The target is a cation transporter dimerization domain-containing protein from an uncultured Pseudoalteromonas species, and the sequence used may be a single domain of it. The site is mostly helical, with adjoining loops, and mixes charged and nonpolar side chains. The binder is a nanobody, numbered sequentially along its chain. All structures and outcomes here are computed predictions, and binding has not been measured.

Target sequence: LMDKELPDEEKQSIFDIAKMHPDVHGVHGIRTRQGGKIKFIQMHLELDDDLSLIRAHNVADEVEKMIVDCFESEVDILIHLDPLSVVVKH

Starting nanobody sequence: QVQLQESGGGLVQAGGSLRLSCAASGTSDSIDIAGWYRQAPGKERELVASIFPRGITNYADSVKGRFTISRDNAKNTVYLQMNSLKPEDTAVYYCAVSLLPGPYYDDSSFYWGQGTQVTVSS

## Variant 1: position 32

With D to H at position 32, in CDR1, the nanobody is expected to be a much stronger binder. The original aspartate hydrogen-bonds to target S13 but sits near the like charge of target D16. Histidine keeps the hydrogen bond and also packs against target E9. Relief of charge repulsion on this acidic helix probably contributes to the gain. This variant becomes the parent sequence.

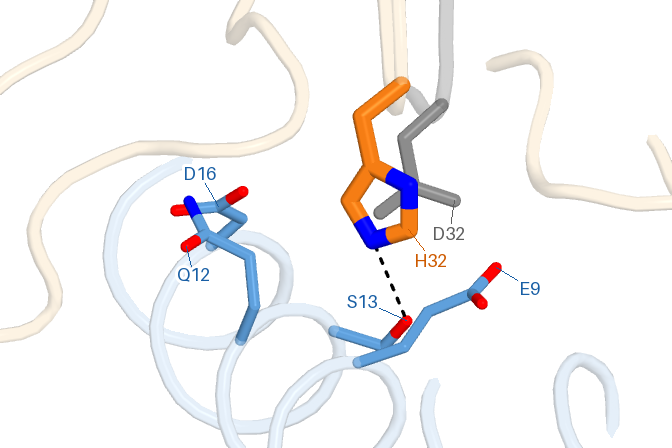
D to H at position 32 beside target E9, Q12, S13 and D16, with the old side chain gray, the new one orange and target residues blue. These views use one predicted model apiece and draw its polar contacts as dashes; the discussion ignores those that don't recur across predictions.

## Variant 2: position 98

S to W at position 98, in CDR3, is predicted to destabilize the complex severely. Serine hydrogen-bonds to target D16, whereas tryptophan yields no reliable binding pose. The large indole probably cannot fit where the small hydroxyl sits. S98 stays.

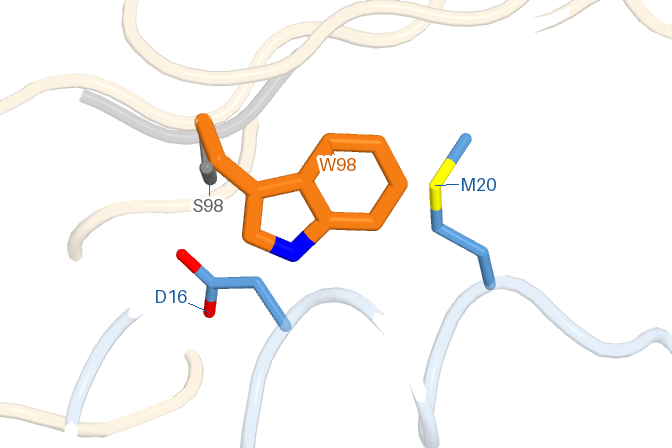
S to W at position 98, with target D16 and M20.

## Variant 3: position 56

I to Y at position 56, in CDR2, comes out behind in the prediction. Isoleucine rests against target D69, C70 and E72, while tyrosine touches only D69 and C70. Binder R54 picks up the E72 contact, but binder H32 loses target E9. A long aromatic side chain may fit this edge of the site poorly, and the substitution is dropped.

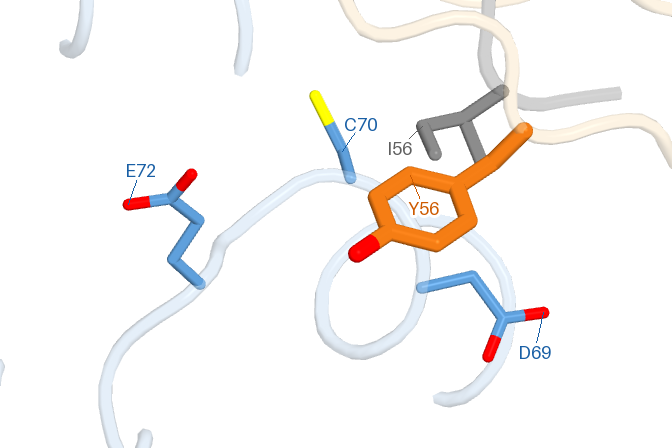
I to Y at position 56, with target D69, C70 and E72.

## Variant 4: position 53

P to L at position 53, also in CDR2, is expected to give a weaker binder. Proline only grazes target S13 and C70. Leucine reaches target E9, while binder H32 trades its E9 contact for a hydrogen bond to target D16, and binder I56 loses target E72. Leucine may displace its neighbors or loosen a loop that proline shapes. P53 stays.

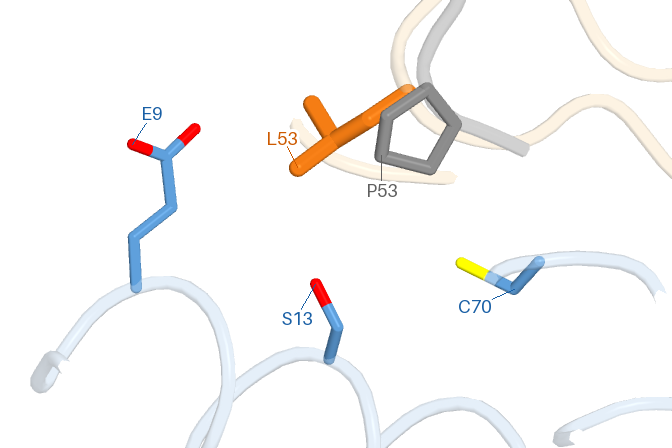
P to L at position 53, with target E9, S13 and C70.

## Variant 5: position 104

Y to F at position 104, in CDR3, leaves the prediction about level. Tyrosine has only glancing contact with target K11 and Q12, whereas phenylalanine packs against target D8 and Q12. The hydroxyl appears dispensable, but the new packing brings no clear benefit, so the parent sequence stands.

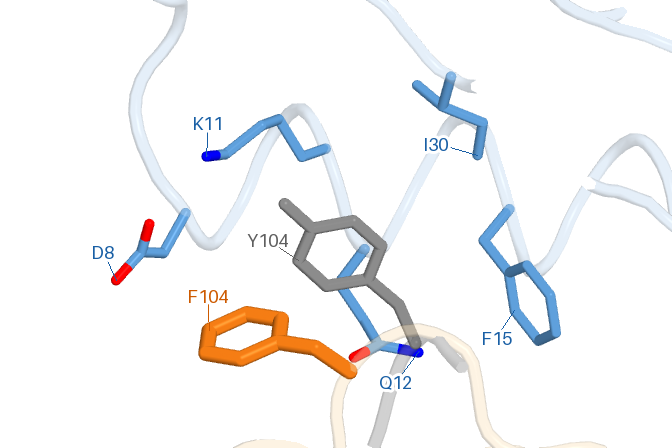
Y to F at position 104, with target D8, K11, Q12, F15 and I30.

## Variant 6: position 56

I to P at position 56 is predicted to stabilize the complex. Proline retains contact with target C70 but gives up D69 and E72. Binder F52 now covers target D69, and binder F110 loses target K19. The contacts alone do not explain the gain, though a compact, rigid residue may hold CDR2 in a favorable shape where tyrosine does not. P56 enters the parent sequence.

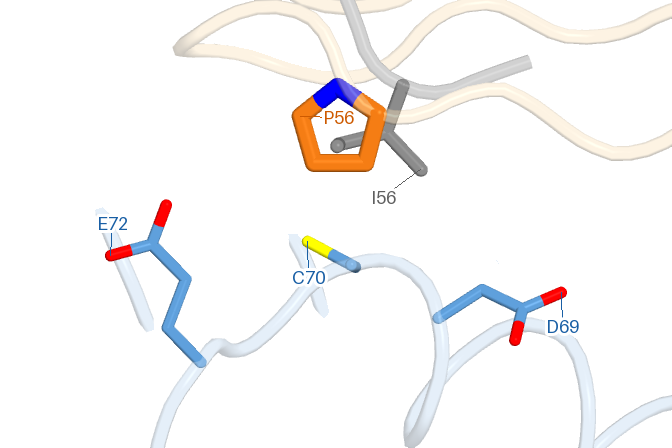
I to P at position 56, with target D69, C70 and E72.

## Variant 7: positions 50, 58 and 110

Together, S to G at position 50, N to D at position 58 and F to H at position 110 come out far behind in the prediction. In CDR2, glycine loses the serine's contact with target M20. Binder N58 packs on target M66 and hydrogen-bonds to target D69, whereas aspartate forms a salt bridge with target K65 but brings a like charge up to D69. In CDR3, histidine keeps the phenylalanine's contacts with target D16 and M20, adds F15 and K19, and hydrogen-bonds to D16.

Binder framework residues Y37 and L47 also lose their hold on target M20. The new polar contacts may not compensate for poorer burial of this methionine, although no single substitution can be blamed. None is kept.

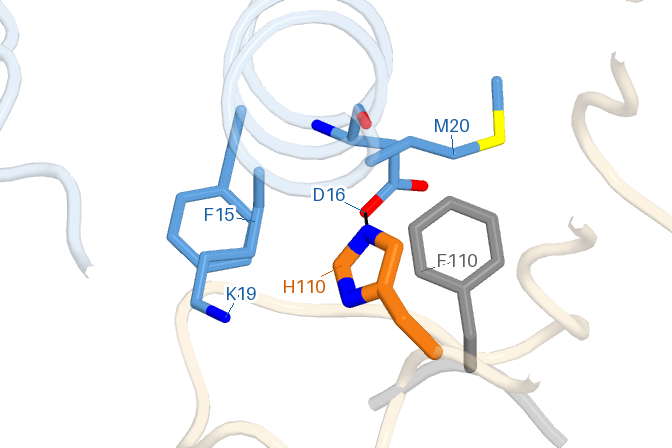
F to H at position 110, with target F15, D16, K19 and M20.

## Variant 8: position 108

The predicted outcome is essentially unchanged by S to T at position 108, in CDR3. Serine hydrogen-bonds to target Q12 and D16 and lies against F15, while threonine makes no consistent contact. The serine's interactions therefore seem less important than they look. The parent sequence is retained.

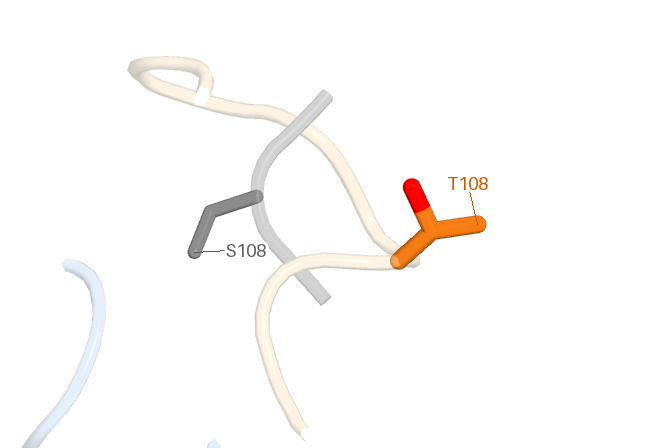
S to T at position 108, with the old binder superimposed on the new pose and no target residue near enough to draw.

## Variant 9: positions 58, 105 and 108

Combining N to L at position 58, Y to L at position 105 and S to G at position 108 is expected to give a much weaker binder. Binder L58 packs against target M66 and D69 but cannot make the asparagine's hydrogen bond. In CDR3, tyrosine covers target Q12 and F15, whereas leucine covers F15 and I30. Glycine loses the serine's contacts, but so does the tolerated threonine, so that loss alone is an unlikely explanation. Binder H32, I33 and F52 also lose packing, suggesting a wider disturbance. The set is discarded.

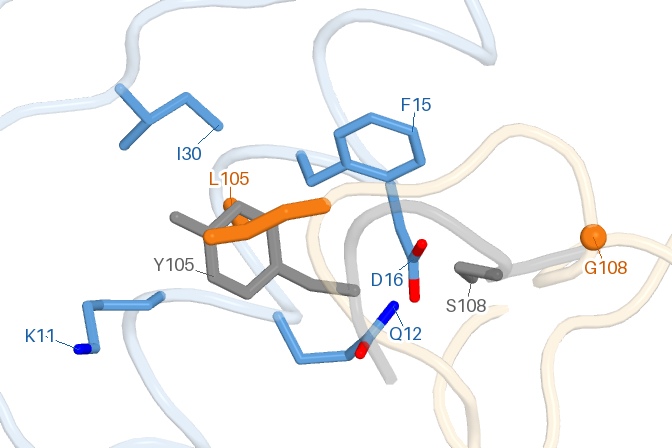
Y to L at position 105 and S to G at position 108, with target K11, Q12, F15, D16 and I30.

## Variant 10: positions 100, 101 and 105

L to V at position 100, P to I at position 101 and Y to F at position 105, all in CDR3, jointly come out ahead in the prediction. Valine gives up the leucine's contact with target E9 and only brushes Q12. Proline has no consistent target contact, but binder I101 forms a backbone hydrogen bond to target Q12, as binder L99 now does too. Phenylalanine extends the tyrosine's packing on target Q12 and F15 to K11 and I30.

Replacing proline frees a backbone NH and may let the loop settle against the helix, though this variant does not separate the effects. All three substitutions join the parent sequence.

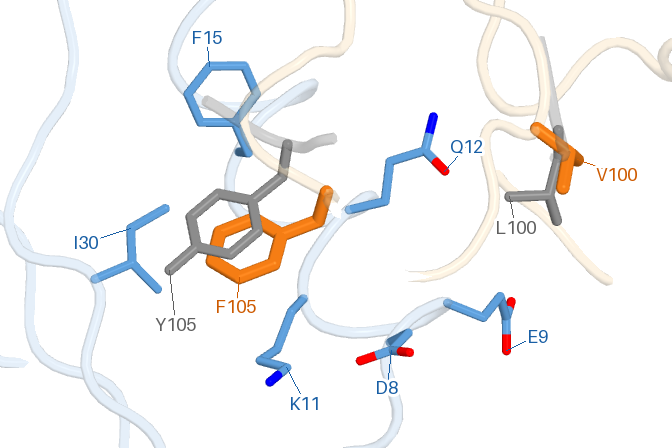
Y to F at position 105 and L to V at position 100, with target D8, E9, K11, Q12, F15 and I30.

## Variant 11: position 102

G to E at position 102, in CDR3, makes little predicted difference. Glycine skims target D8, and glutamate finds no lasting partner, probably facing solvent. Binder F105 loses target I30 without evident cost. G102 stays.

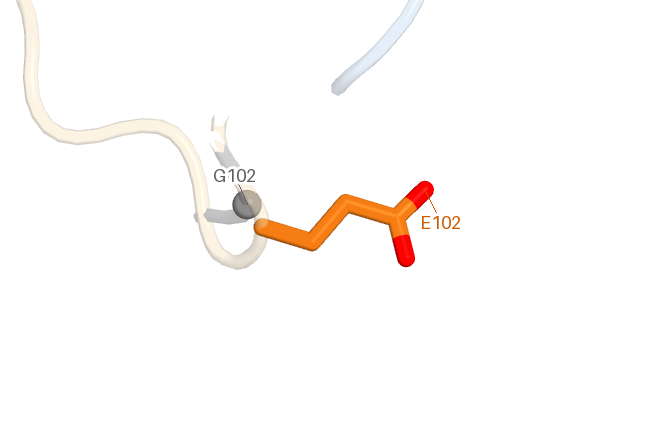
G to E at position 102, with no target residue near enough to draw.

## Variant 12: positions 50, 54 and 106

S to M at position 50, R to H at position 54 and D to G at position 106 are together predicted to destabilize the complex. Methionine contacts target M66 in place of the serine's partner, M20. In CDR2, arginine only grazes target E10, whereas histidine packs against and hydrogen-bonds to target E9, which binder H32 releases. In CDR3, glycine loses most of the aspartate's contact with target F15. The new contacts seem to displace existing ones, but the cause is not isolated. The parent sequence stands.

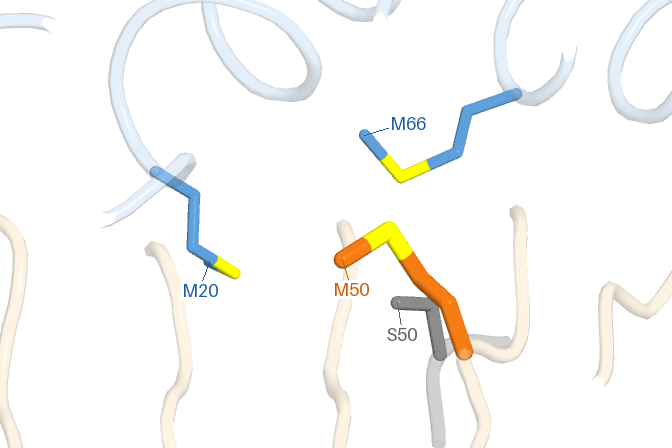
S to M at position 50, with target M20 and M66.

## Variant 13: position 105

F to Y at position 105 restores the starting residue and comes out about even in the prediction. Tyrosine keeps target K11, Q12 and F15 but loses I30, while binder R54 gains a salt bridge with target E10. Either ring seems to serve, suggesting that the gain in variant 10 comes mainly from position 100, position 101 or both. F105 stays.

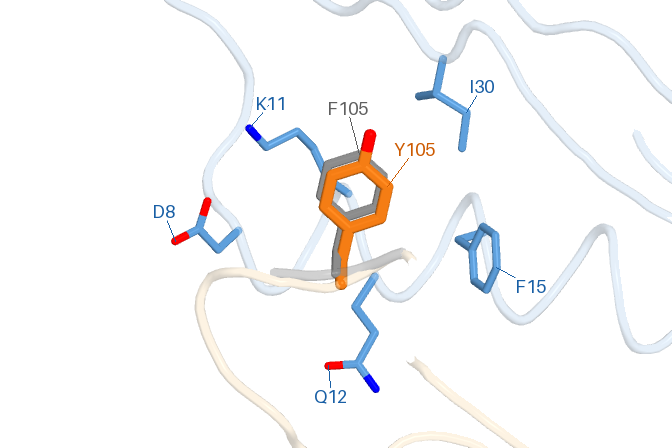
F to Y at position 105, with target D8, K11, Q12, F15 and I30.

## Variant 14: positions 56, 98 and 105

A nanobody carrying P to A at position 56, S to G at position 98 and F to I at position 105 is expected to be a far weaker binder. Alanine loses the proline's packing, which in this parent covers target C70 and E72, and only brushes D69. Glycine removes the hydrogen bond to target D16. Isoleucine keeps target K11 but leaves Q12, F15 and I30. Binder H32 also loses backbone hydrogen bonds to target E9 and S13. Any of these losses could contribute, and the set is not adopted.

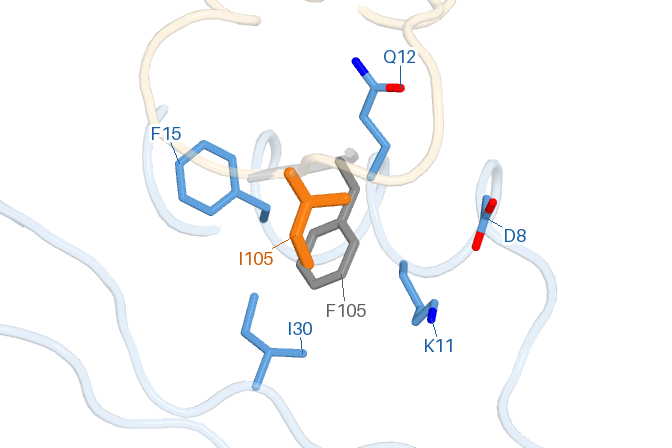
F to I at position 105, with target D8, K11, Q12, F15 and I30.

## Variant 15: position 50

S to W at position 50 falls far behind in the prediction. Like methionine, tryptophan contacts target M66 instead of M20. Binder I33, L47 and N58 lose their packing on target M20, P22 and M66, respectively. The bulky ring probably wedges apart a closely fitted surface. S50 stays.

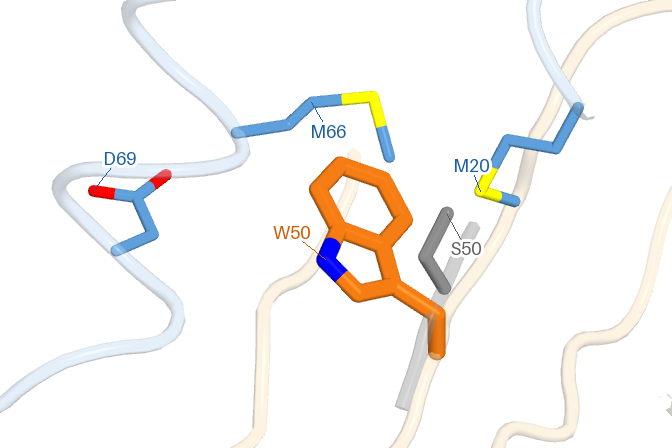
S to W at position 50, with target M20, M66 and D69.

## Variant 16: position 50

S to R at position 50 is predicted to destabilize the complex greatly. Serine lies against target M20, but with arginine no dependable pose emerges. A long, charged side chain is probably hard to bury beside the target's methionines, and the substitution is discarded.

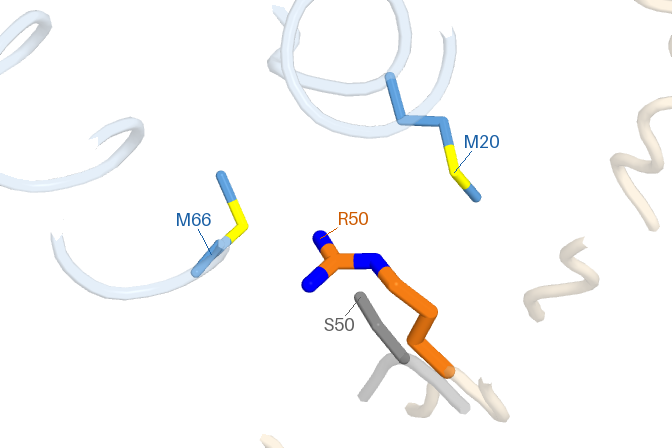
S to R at position 50, with target M20 and M66.

## Variant 17: positions 54, 99 and 108

With R to K at position 54, L to E at position 99 and S to A at position 108, the variant is expected to be a much weaker binder. In the parent sequence, R54 grazes target E10, the L99 backbone bonds to target Q12, and S108 engages target Q12, D16 and F15. The variant has no reliable pose, so new contacts cannot be assigned. An added negative charge near the acidic helix is a plausible cause, but it is not tested alone. None is kept.

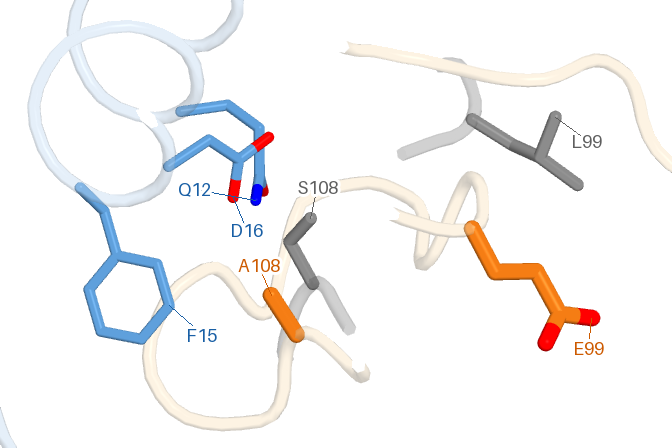
S to A at position 108 and L to E at position 99, with target Q12, F15 and D16.

## Final design and target preferences

The best design overall is variant 10, which carries H32, P56, V100, I101 and F105. It has a confidently modelled interface and comes out far ahead of the starting nanobody in the prediction.

Final nanobody sequence: QVQLQESGGGLVQAGGSLRLSCAASGTSDSIHIAGWYRQAPGKERELVASIFPRGPTNYADSVKGRFTISRDNAKNTVYLQMNSLKPEDTAVYYCAVSLVIGPYFDDSSFYWGQGTQVTVSS

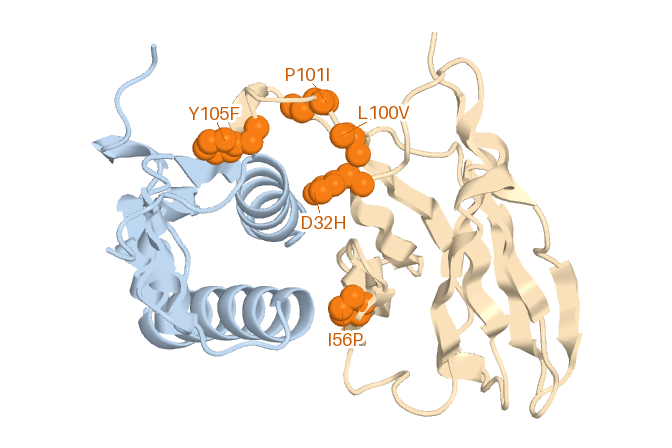
The whole final complex, with the target pale blue, the binder pale orange and side chains that differ from the start as orange spheres.

Along the target helix bearing E9, Q12, S13 and D16, the predictions favor uncharged hydrogen-bonding partners: histidine at binder position 32, a small serine at 98, and a CDR3 backbone able to reach Q12 through 99 and 101. Either phenylalanine or tyrosine suits binder position 105 beside target F15, while aliphatic replacements appear only in unfavorable combinations.

Around target I17, M20 and M66, the predictions favor a close, largely nonpolar fit from binder I33, L47, F52 and F110, with a small serine at 50. In the final model, binder Y37 bonds to the target M20 backbone and binder N58 to target D69. Proline is preferred among the residues tried at binder positions 53 and 56. Binder positions 102, 104 and 108 tolerate the single substitutions tested.

The predictions disfavor an acidic residue at binder position 32, bulky side chains at 50, 56 and 98, and new contacts gained at the expense of those around target M20.